The target is a putative quorum-sensing-regulated virulence factor from Alistipes, possibly a single domain of it.

Target sequence: MRLTKTSIMPYGKYQGKPMSSVPADYLLWLRENKKCSPLVANYIDDNLSDLKKDAEQADRMRDNRRIMRSMYK

Starting nanobody binder, numbered sequentially along the chain: QVQLVESGGGLVQAGGSLRLSCAASGFTSRINFMAWYRQAPGKEREWVAAINSRTGLTRYADSVKGRFTISRDNAKNTVYLQMNSLKPEDTAVYYCNVQIIISELIALTYWGQGTQVTVSA

The two are predicted to dock like this:
């Protein structure tokens, strides 16, 4: 049986959280660096386009916050 | 054979407390995670809390952090959810969930029948 978005992340920094709540950039990093089991890798591959979209949006928001914080007062 | 039986649900006023129990029986493999999910009318089932059955590591949804506590009986496959400071938005059917990783490719998941929690204003 494959992991779904409601399944529990089985290991690592985000173990115990639902797969849908694991940060997309973290999952993509695991896949790109071969740091995940086939079980987790299959989930990432099944959701790849959504994960890439979510990771790109997260990057934009992180950059916006960094720019805002660099403004003093 | 394999059974998950929830209990402890009911009607409570906002600000009140309830304790849910889930008894797991008939499992022949070591359980990896036990968790609680909930489903409110018209909404998708959402994760609430989980416990790693081996290490005791706990995780909570942001909406329940500080109000709910997941725990496990060390001697048996029973998980609890202590729910304090209940709000009307906590109203849902609460489901027990068990996840077992039996190989690098296969996870098994099991659900209970659910127990209703209703929080009145």
């Amino acid at each position: 049986m494959r992991l779904t978005k409601t399944s529990i992340m089985p290991y690592g920094k985000y173990q115990g959280k639902p797969m849908s709540s694991v940060p997309a950039d973290y999952l993509l990093w695991l896949r790109e660096n071969k740091k995940c089991s086939p079980l987790v890798a299959n989930y990432i591959d099944d959701n790849l386009s959504d994960l890439k979209k979510d990771a790109e949006q997260a990057d934009r928001m992180r950059d916006n916050r960094r720019i805002m914080r660099s403004m003093y007062k | 054979q394999v059974q998950l039986v929830e209990s402890g649900g009911g009607l409570v006023q906002a600000g009140g407390s309830l304790r849910l129990s889930c008894a797991a029986s008939g499992f022949t493999s070591r359980i990896n995670f036990m968790a609680w999910y909930r489903q409110a009318p018209g909404k998708e089932r959402e994760w609430v809390a989980a416990i790693n059955s081996r290490t005791g590591l706990t995780r909570y949804a942001d909406s329940v952090k500080g109000r709910f506590t997941i725990s496990r009986d060390n001697a048996k496959n029973t998980v609890y959810l202590q729910m304090n400071s209940l709000k009307p938005e906590d109203t849902a059917v609460y489901y027990c969930n068990v996840q077992i990783i039996i190989s690098e490719l296969i996870a098994l998941t099991y659900w209970g029948q659910g127990t209703q929690v209703t929080v009145s204003a």

All structures and binding outcomes here are computed predictions, not measurements.

The first step is Q99Y, in the binder's CDR3. This variant is one to drop, as it is predicted to bind worse than the starting design. Q99 lies against the target's I8 and hydrogen-bonds to its backbone. With tyrosine there is no reliable model of the complex, so the new contacts are unknown. A reasonable inference is that a rigid ring cannot place a polar group where the flexible glutamine does.

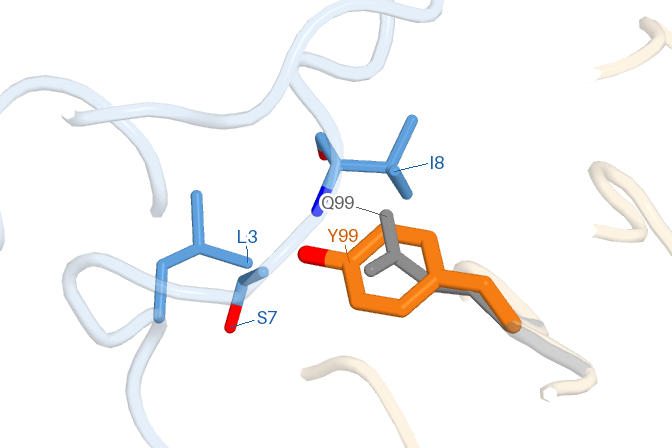
Q99Y overlaid on the earlier design's pose near target L3, S7 and I8, with the old side chain gray, the new one orange and target residues blue. Here and below, any dashes link polar atoms that lie close in one sampled model; the text counts only contacts that most of the models share.

Next comes L57Y, in CDR2. Set against the parent sequence, meaning the best design so far, it is predicted to be an equivalent binder. Leucine and tyrosine both rest on the target's Q15. Nearby, the binder's R59 gains contact with target Y14 but also comes close to K17, another positive charge. These effects may cancel, and L57 stays.

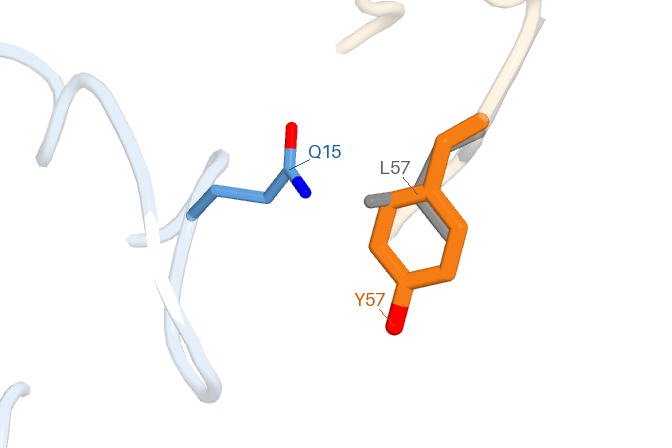
L57Y beside target Q15.

Should the CDR3 change I106Y be adopted, the target is expected to be held more tightly. I106 only grazes the target's M1 and L39, whereas Y106 settles against M1. Methionine's flexible, sulfur-containing side chain is a good partner for an aromatic ring, and tyrosine's longer reach probably turns a marginal contact into a useful one. Y106 enters the parent sequence.

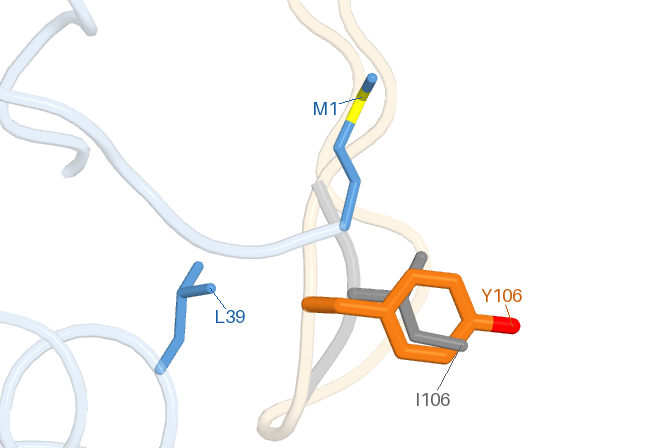
I106Y with target M1 and L39.

With E104R, also in CDR3, predicted binding decreases relative to the parent sequence. E104 leans on the target's P38 and makes a backbone-to-backbone hydrogen bond with L39, both in a helix. The arginine variant cannot be placed with confidence. The target is rich in lysine and arginine, so a long, positive side chain may be unwelcome, although the contacts show no specific repulsion. E104 is retained.

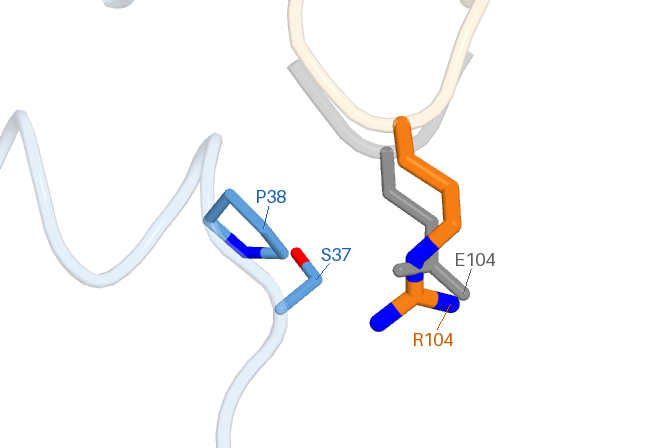
E104R near target S37 and P38.

For I101Q, in the same loop, the computed effect on binding is a decrease. I101 sits against the target's P10 and L39, bridging nonpolar side chains from a loop and a helix. The glutamine variant yields no dependable pose. An amide in this setting would likely give up water without finding a hydrogen-bond partner, a cost that isoleucine does not pay. The change is discarded.

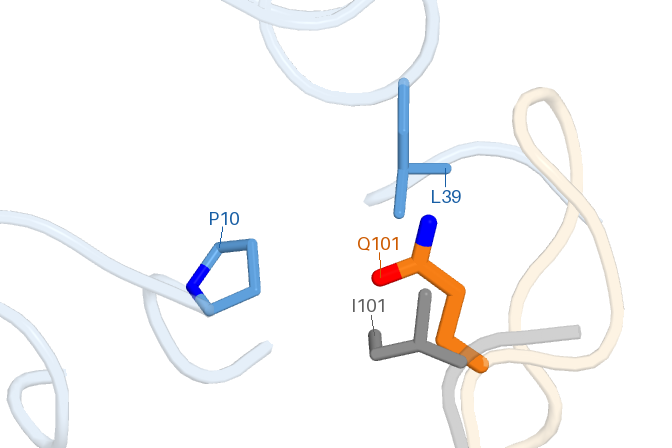
I101Q with target P10 and L39.

The following step takes us to CDR1 with F33L. It is a variant to drop, with much worse predicted binding. The ring of F33 covers the target's I8, P10 and G16, and with leucine the binding mode becomes uncertain. Proline's ring and the exposed backbone of glycine both suit a flat aromatic face. Leucine is hydrophobic too, but it is smaller and branched, which suggests that hydrophobicity alone is not enough here.

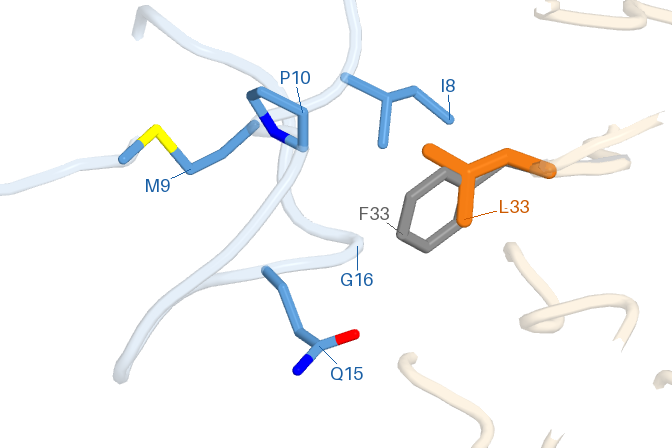
F33L overlaid on the earlier design's pose, with target I8, M9, P10, Q15 and G16.

F33Y, compared with the parent sequence, is predicted to be a weaker binder, though the loss is smaller than with leucine. Tyrosine keeps the ring that phenylalanine lays over target I8, P10 and G16 and adds a hydroxyl at its tip. No trustworthy pose emerges. The hydroxyl may lack room or a partner at that exact spot, and the parent sequence keeps F33.

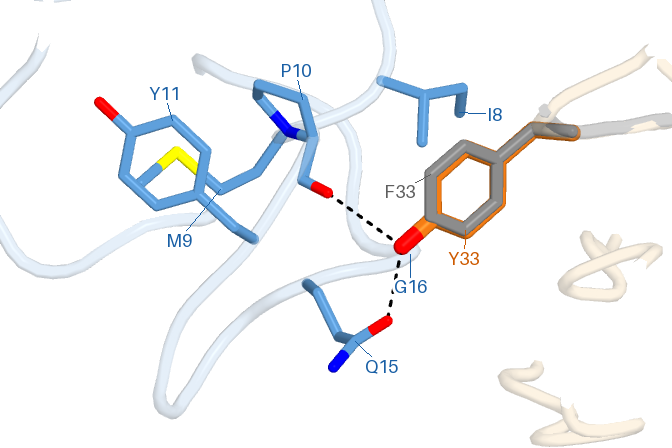
F33Y among target I8, M9, P10, Y11, Q15 and G16.

If A107H is made in CDR3, the modelled hold on the target becomes far weaker. A107 forms a hydrogen bond from its own backbone to that of the target's M1, and the histidine variant has no well-defined pose. In principle, almost any residue can make a backbone bond, but only if its side chain lets the chains approach. Histidine is probably too bulky for that, so alanine remains.

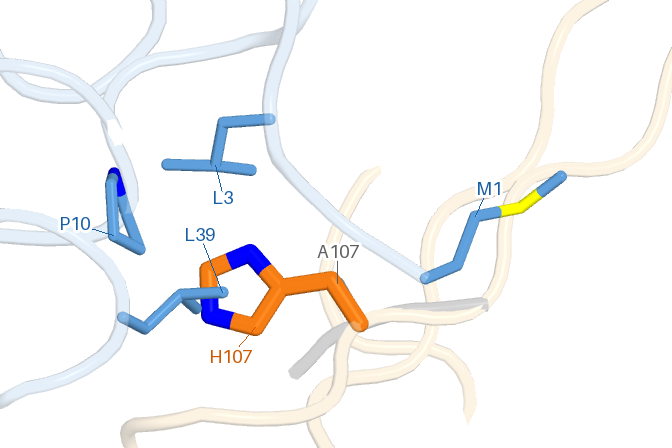
A107H overlaid on the earlier design's pose, with target M1, L3, P10 and L39.

With F33S, back in CDR1, binding is expected to fall sharply relative to the parent sequence. Serine is small and polar, and can offer little of the surface that F33 presents to target I8, P10 and G16. Its complex is too uncertain to interpret. Taken with leucine, the result suggests that this patch needs broad coverage, and the change is set aside.

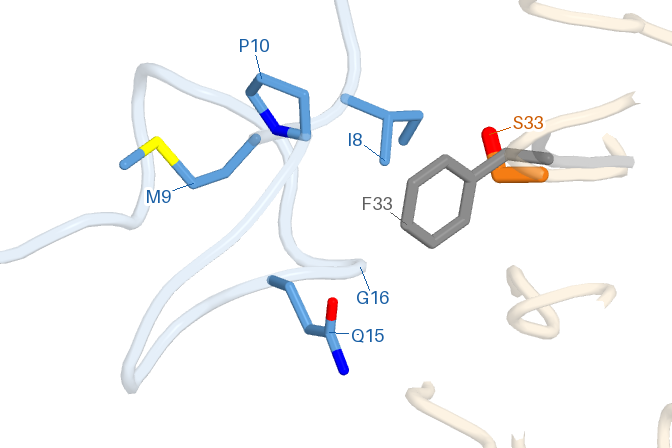
F33S with target I8, M9, P10, Q15 and G16.

For F33W, the computed effect on binding is an increase. Tryptophan keeps the contacts with target I8 and G16, extends to Q15 and hydrogen-bonds to the backbone of P10. The binder's E104 also picks up target S37. We can now make sense of the series: leucine and serine probably cover too little, tyrosine may put its polar group in the wrong place, and tryptophan combines a broad face with a ring NH able to reach a backbone carbonyl. W33 is carried forward.

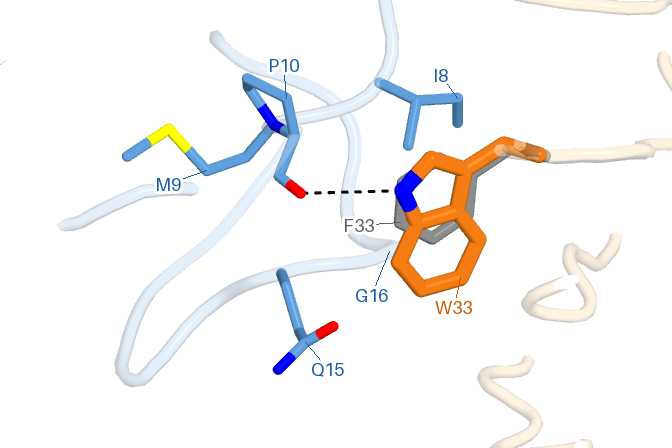
F33W against target I8, M9, P10, Q15 and G16.

L105Y, in CDR3, is a keeper, predicted to bind the target better. Both the old leucine and the new tyrosine rest on the target's P38, while the neighboring binder residue E104 shifts its contact from S37 to P38. Aromatic rings stack well on proline, whose ring hydrogens carry a small positive charge, so the gain plausibly comes from a better match to the same partner. The parent sequence now includes Y105.

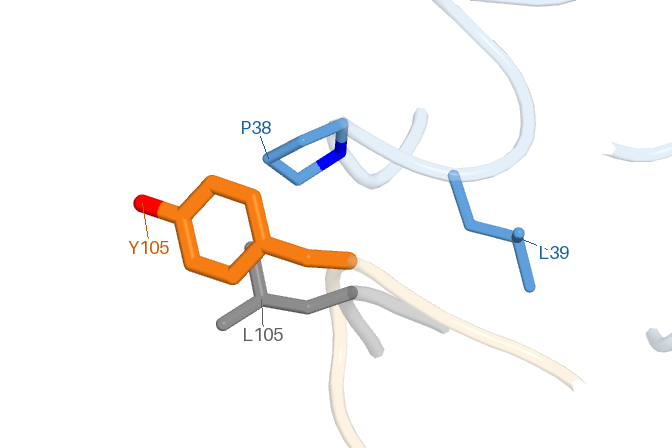
L105Y beside target P38 and L39.

The CDR2 change A50L, set against the parent sequence, gives a much weaker binder in the prediction. A50 lies against the target's G16, and the leucine variant finds no convincing pose. Because glycine has no side chain, the target's backbone can come very close to the binder here. A methyl group fits that gap, whereas leucine would likely push the surfaces apart. A50 is kept.

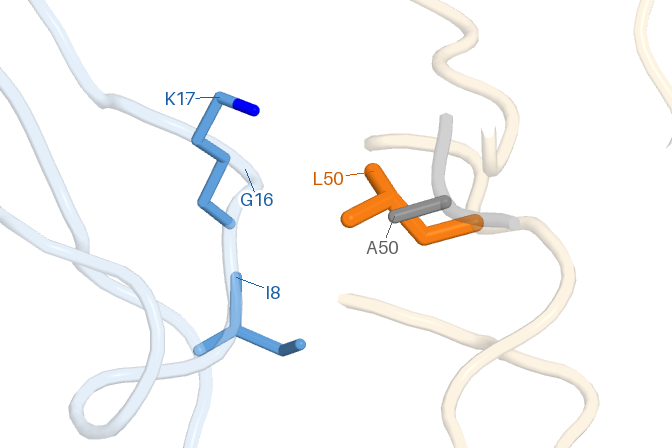
A50L near target I8, G16 and K17.

Should E104N be adopted in CDR3, the target is expected to be held about as tightly as before. Asparagine preserves the backbone hydrogen bond with target L39 but loses glutamate's contact with P38, and the binder's A50 slips away from G16. The negative charge thus appears dispensable. Since arginine fares worse, the position seems to accept an acidic or neutral polar residue more readily than a long, positive one. With nothing gained, E104 stays.

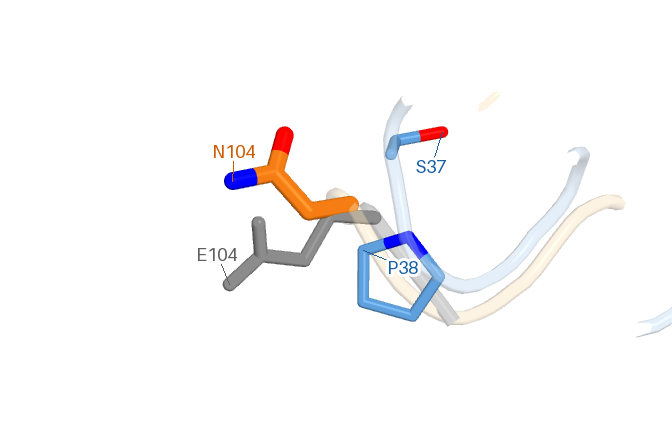
E104N with target S37 and P38.

Once T109E is introduced, toward the end of CDR3, predicted binding increases over the parent sequence. T109 makes only a glancing contact with the target's M1. Glutamate reaches S7, lying against it and forming a hydrogen bond. A carboxylate is a good acceptor for a serine hydroxyl, and the extra length probably brings in a partner that threonine cannot reach. E109 joins the parent sequence.

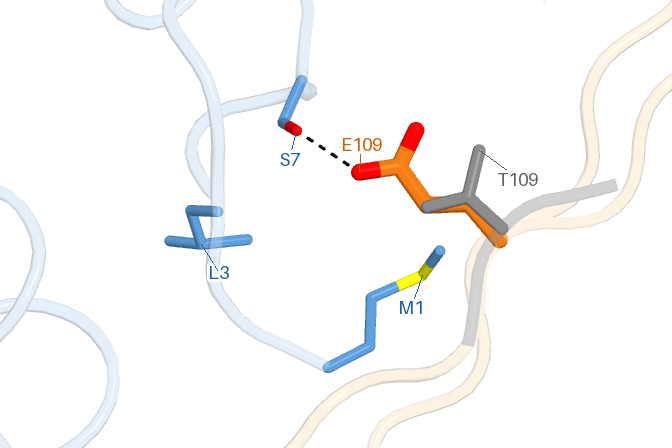
T109E with target M1, L3 and S7.

For E109V, at the same position, the computed effect is a decrease in binding. Valine loses the hydrogen bond and packing with target S7 and merely brushes M1, much as the similarly shaped threonine does. Elsewhere, the binder's N32 loses its bond to the P10 backbone and A35 leaves I8, while Q99 gains contact with I8 and I101 with L39. The result supports the idea that this position needs reach and a hydrogen-bonding tip, and glutamate is retained.

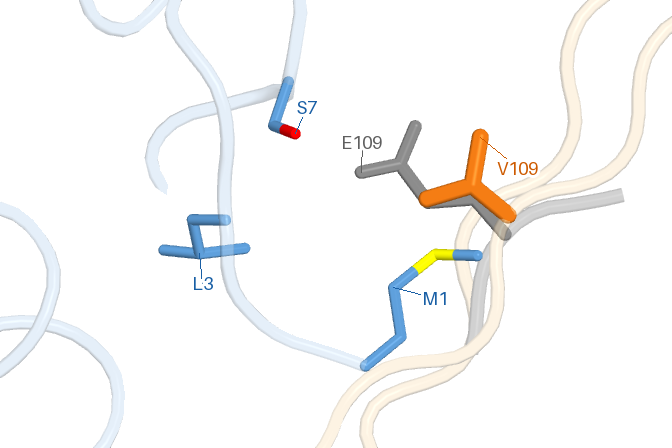
E109V with target M1, L3 and S7.

A107W, in CDR3, is one to drop, as its predicted binding is far worse. A107 touches target L39 and bonds to the M1 backbone. Tryptophan contacts M1, L3 and L39, but that backbone bond disappears, as do the bonds from binder E109 to S7 and from N32 to P10, and the contact of A35 with I8. The binder's W47 and Q99 gain contact with I8, and N52 bonds to Q15, evidently without making up the loss. As with histidine, bulk seems to prevent a close approach. Added packing can cost more than it brings when it displaces hydrogen bonds.

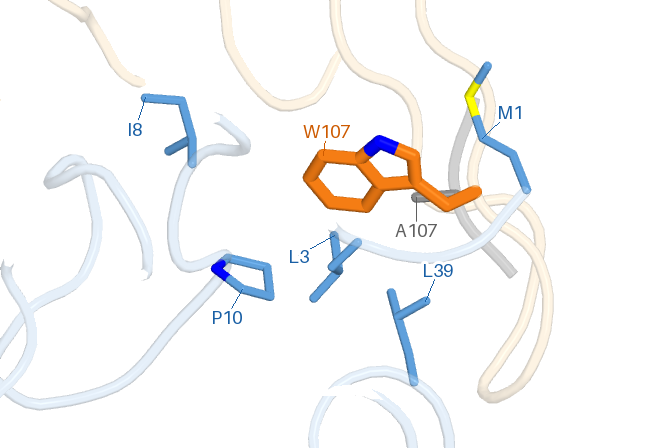
A107W among target M1, L3, I8, P10 and L39.

Y105N, in the same loop, is predicted to be a weaker binder than the parent sequence. Asparagine still touches the target's P38, but the binder's E104 no longer does, and N32 loses its hydrogen bond to the P10 backbone. Leucine, tyrosine and asparagine all contact P38, and tyrosine outperforms both of the others. The quality of that contact, probably ring against ring, appears to be what matters, so Y105 stays.

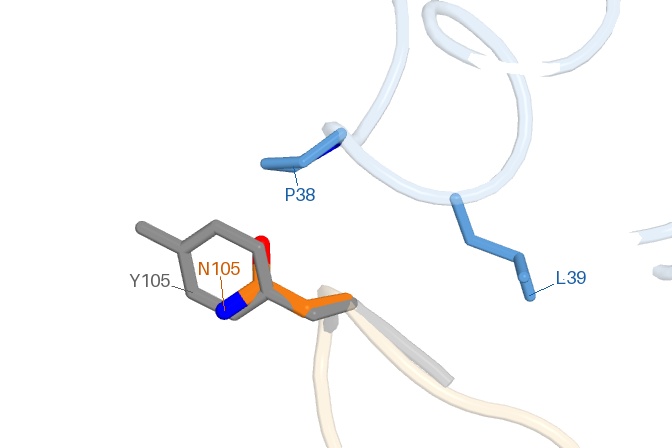
Y105N beside target P38 and L39.

The best design overall carries F33W, L105Y, I106Y and T109E. It is predicted to bind far better than the starting nanobody, and its interface is modelled with confidence.

Final sequence: QVQLVESGGGLVQAGGSLRLSCAASGFTSRINWMAWYRQAPGKEREWVAAINSRTGLTRYADSVKGRFTISRDNAKNTVYLQMNSLKPEDTAVYYCNVQIIISEYYALEYWGQGTQVTVSA

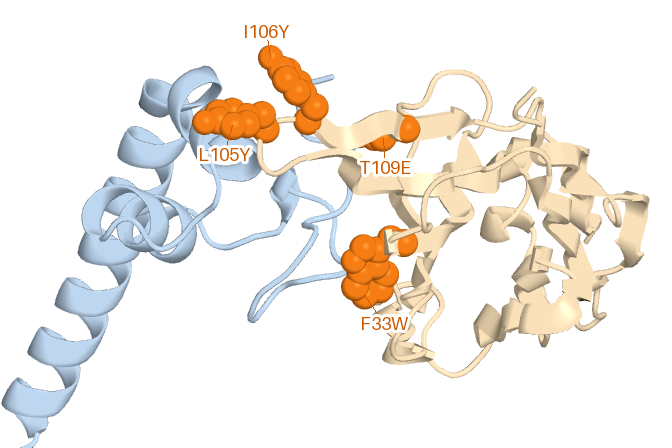
The whole final complex, with the target pale blue, the binder pale orange and the side chains that differ from the start shown as orange spheres.

What this target wants, according to the predictions, is aromatic coverage of its prolines and hydrogen bonds to its exposed backbone. Tryptophan is favored at binder position 33, over target I8, P10, Q15 and G16, and tyrosine at 105, against P38. Position 109 favors glutamate, which reaches target S7. Tyrosine also helps at 106, where it first packs against M1, although that contact is not evident in the final model.

The predictions favor keeping Q99 for its bond to the target's I8 backbone, and the nonpolar I101, though it too is not a clear contact in the final model. Positions 57 and 104 are more forgiving, accepting tyrosine and asparagine respectively without benefit. The binder's N32, Y37 and R59 also bond to the target's backbone, while A35 and W47 add packing, but none of these is varied, so their importance is untested.

The changes to avoid are bulky replacements for A50 and A107, where the chains come close, and leucine, serine or tyrosine at 33. The predictions also disfavor tyrosine at 99, glutamine at 101, arginine at 104, asparagine at 105 and short, branched residues at 109.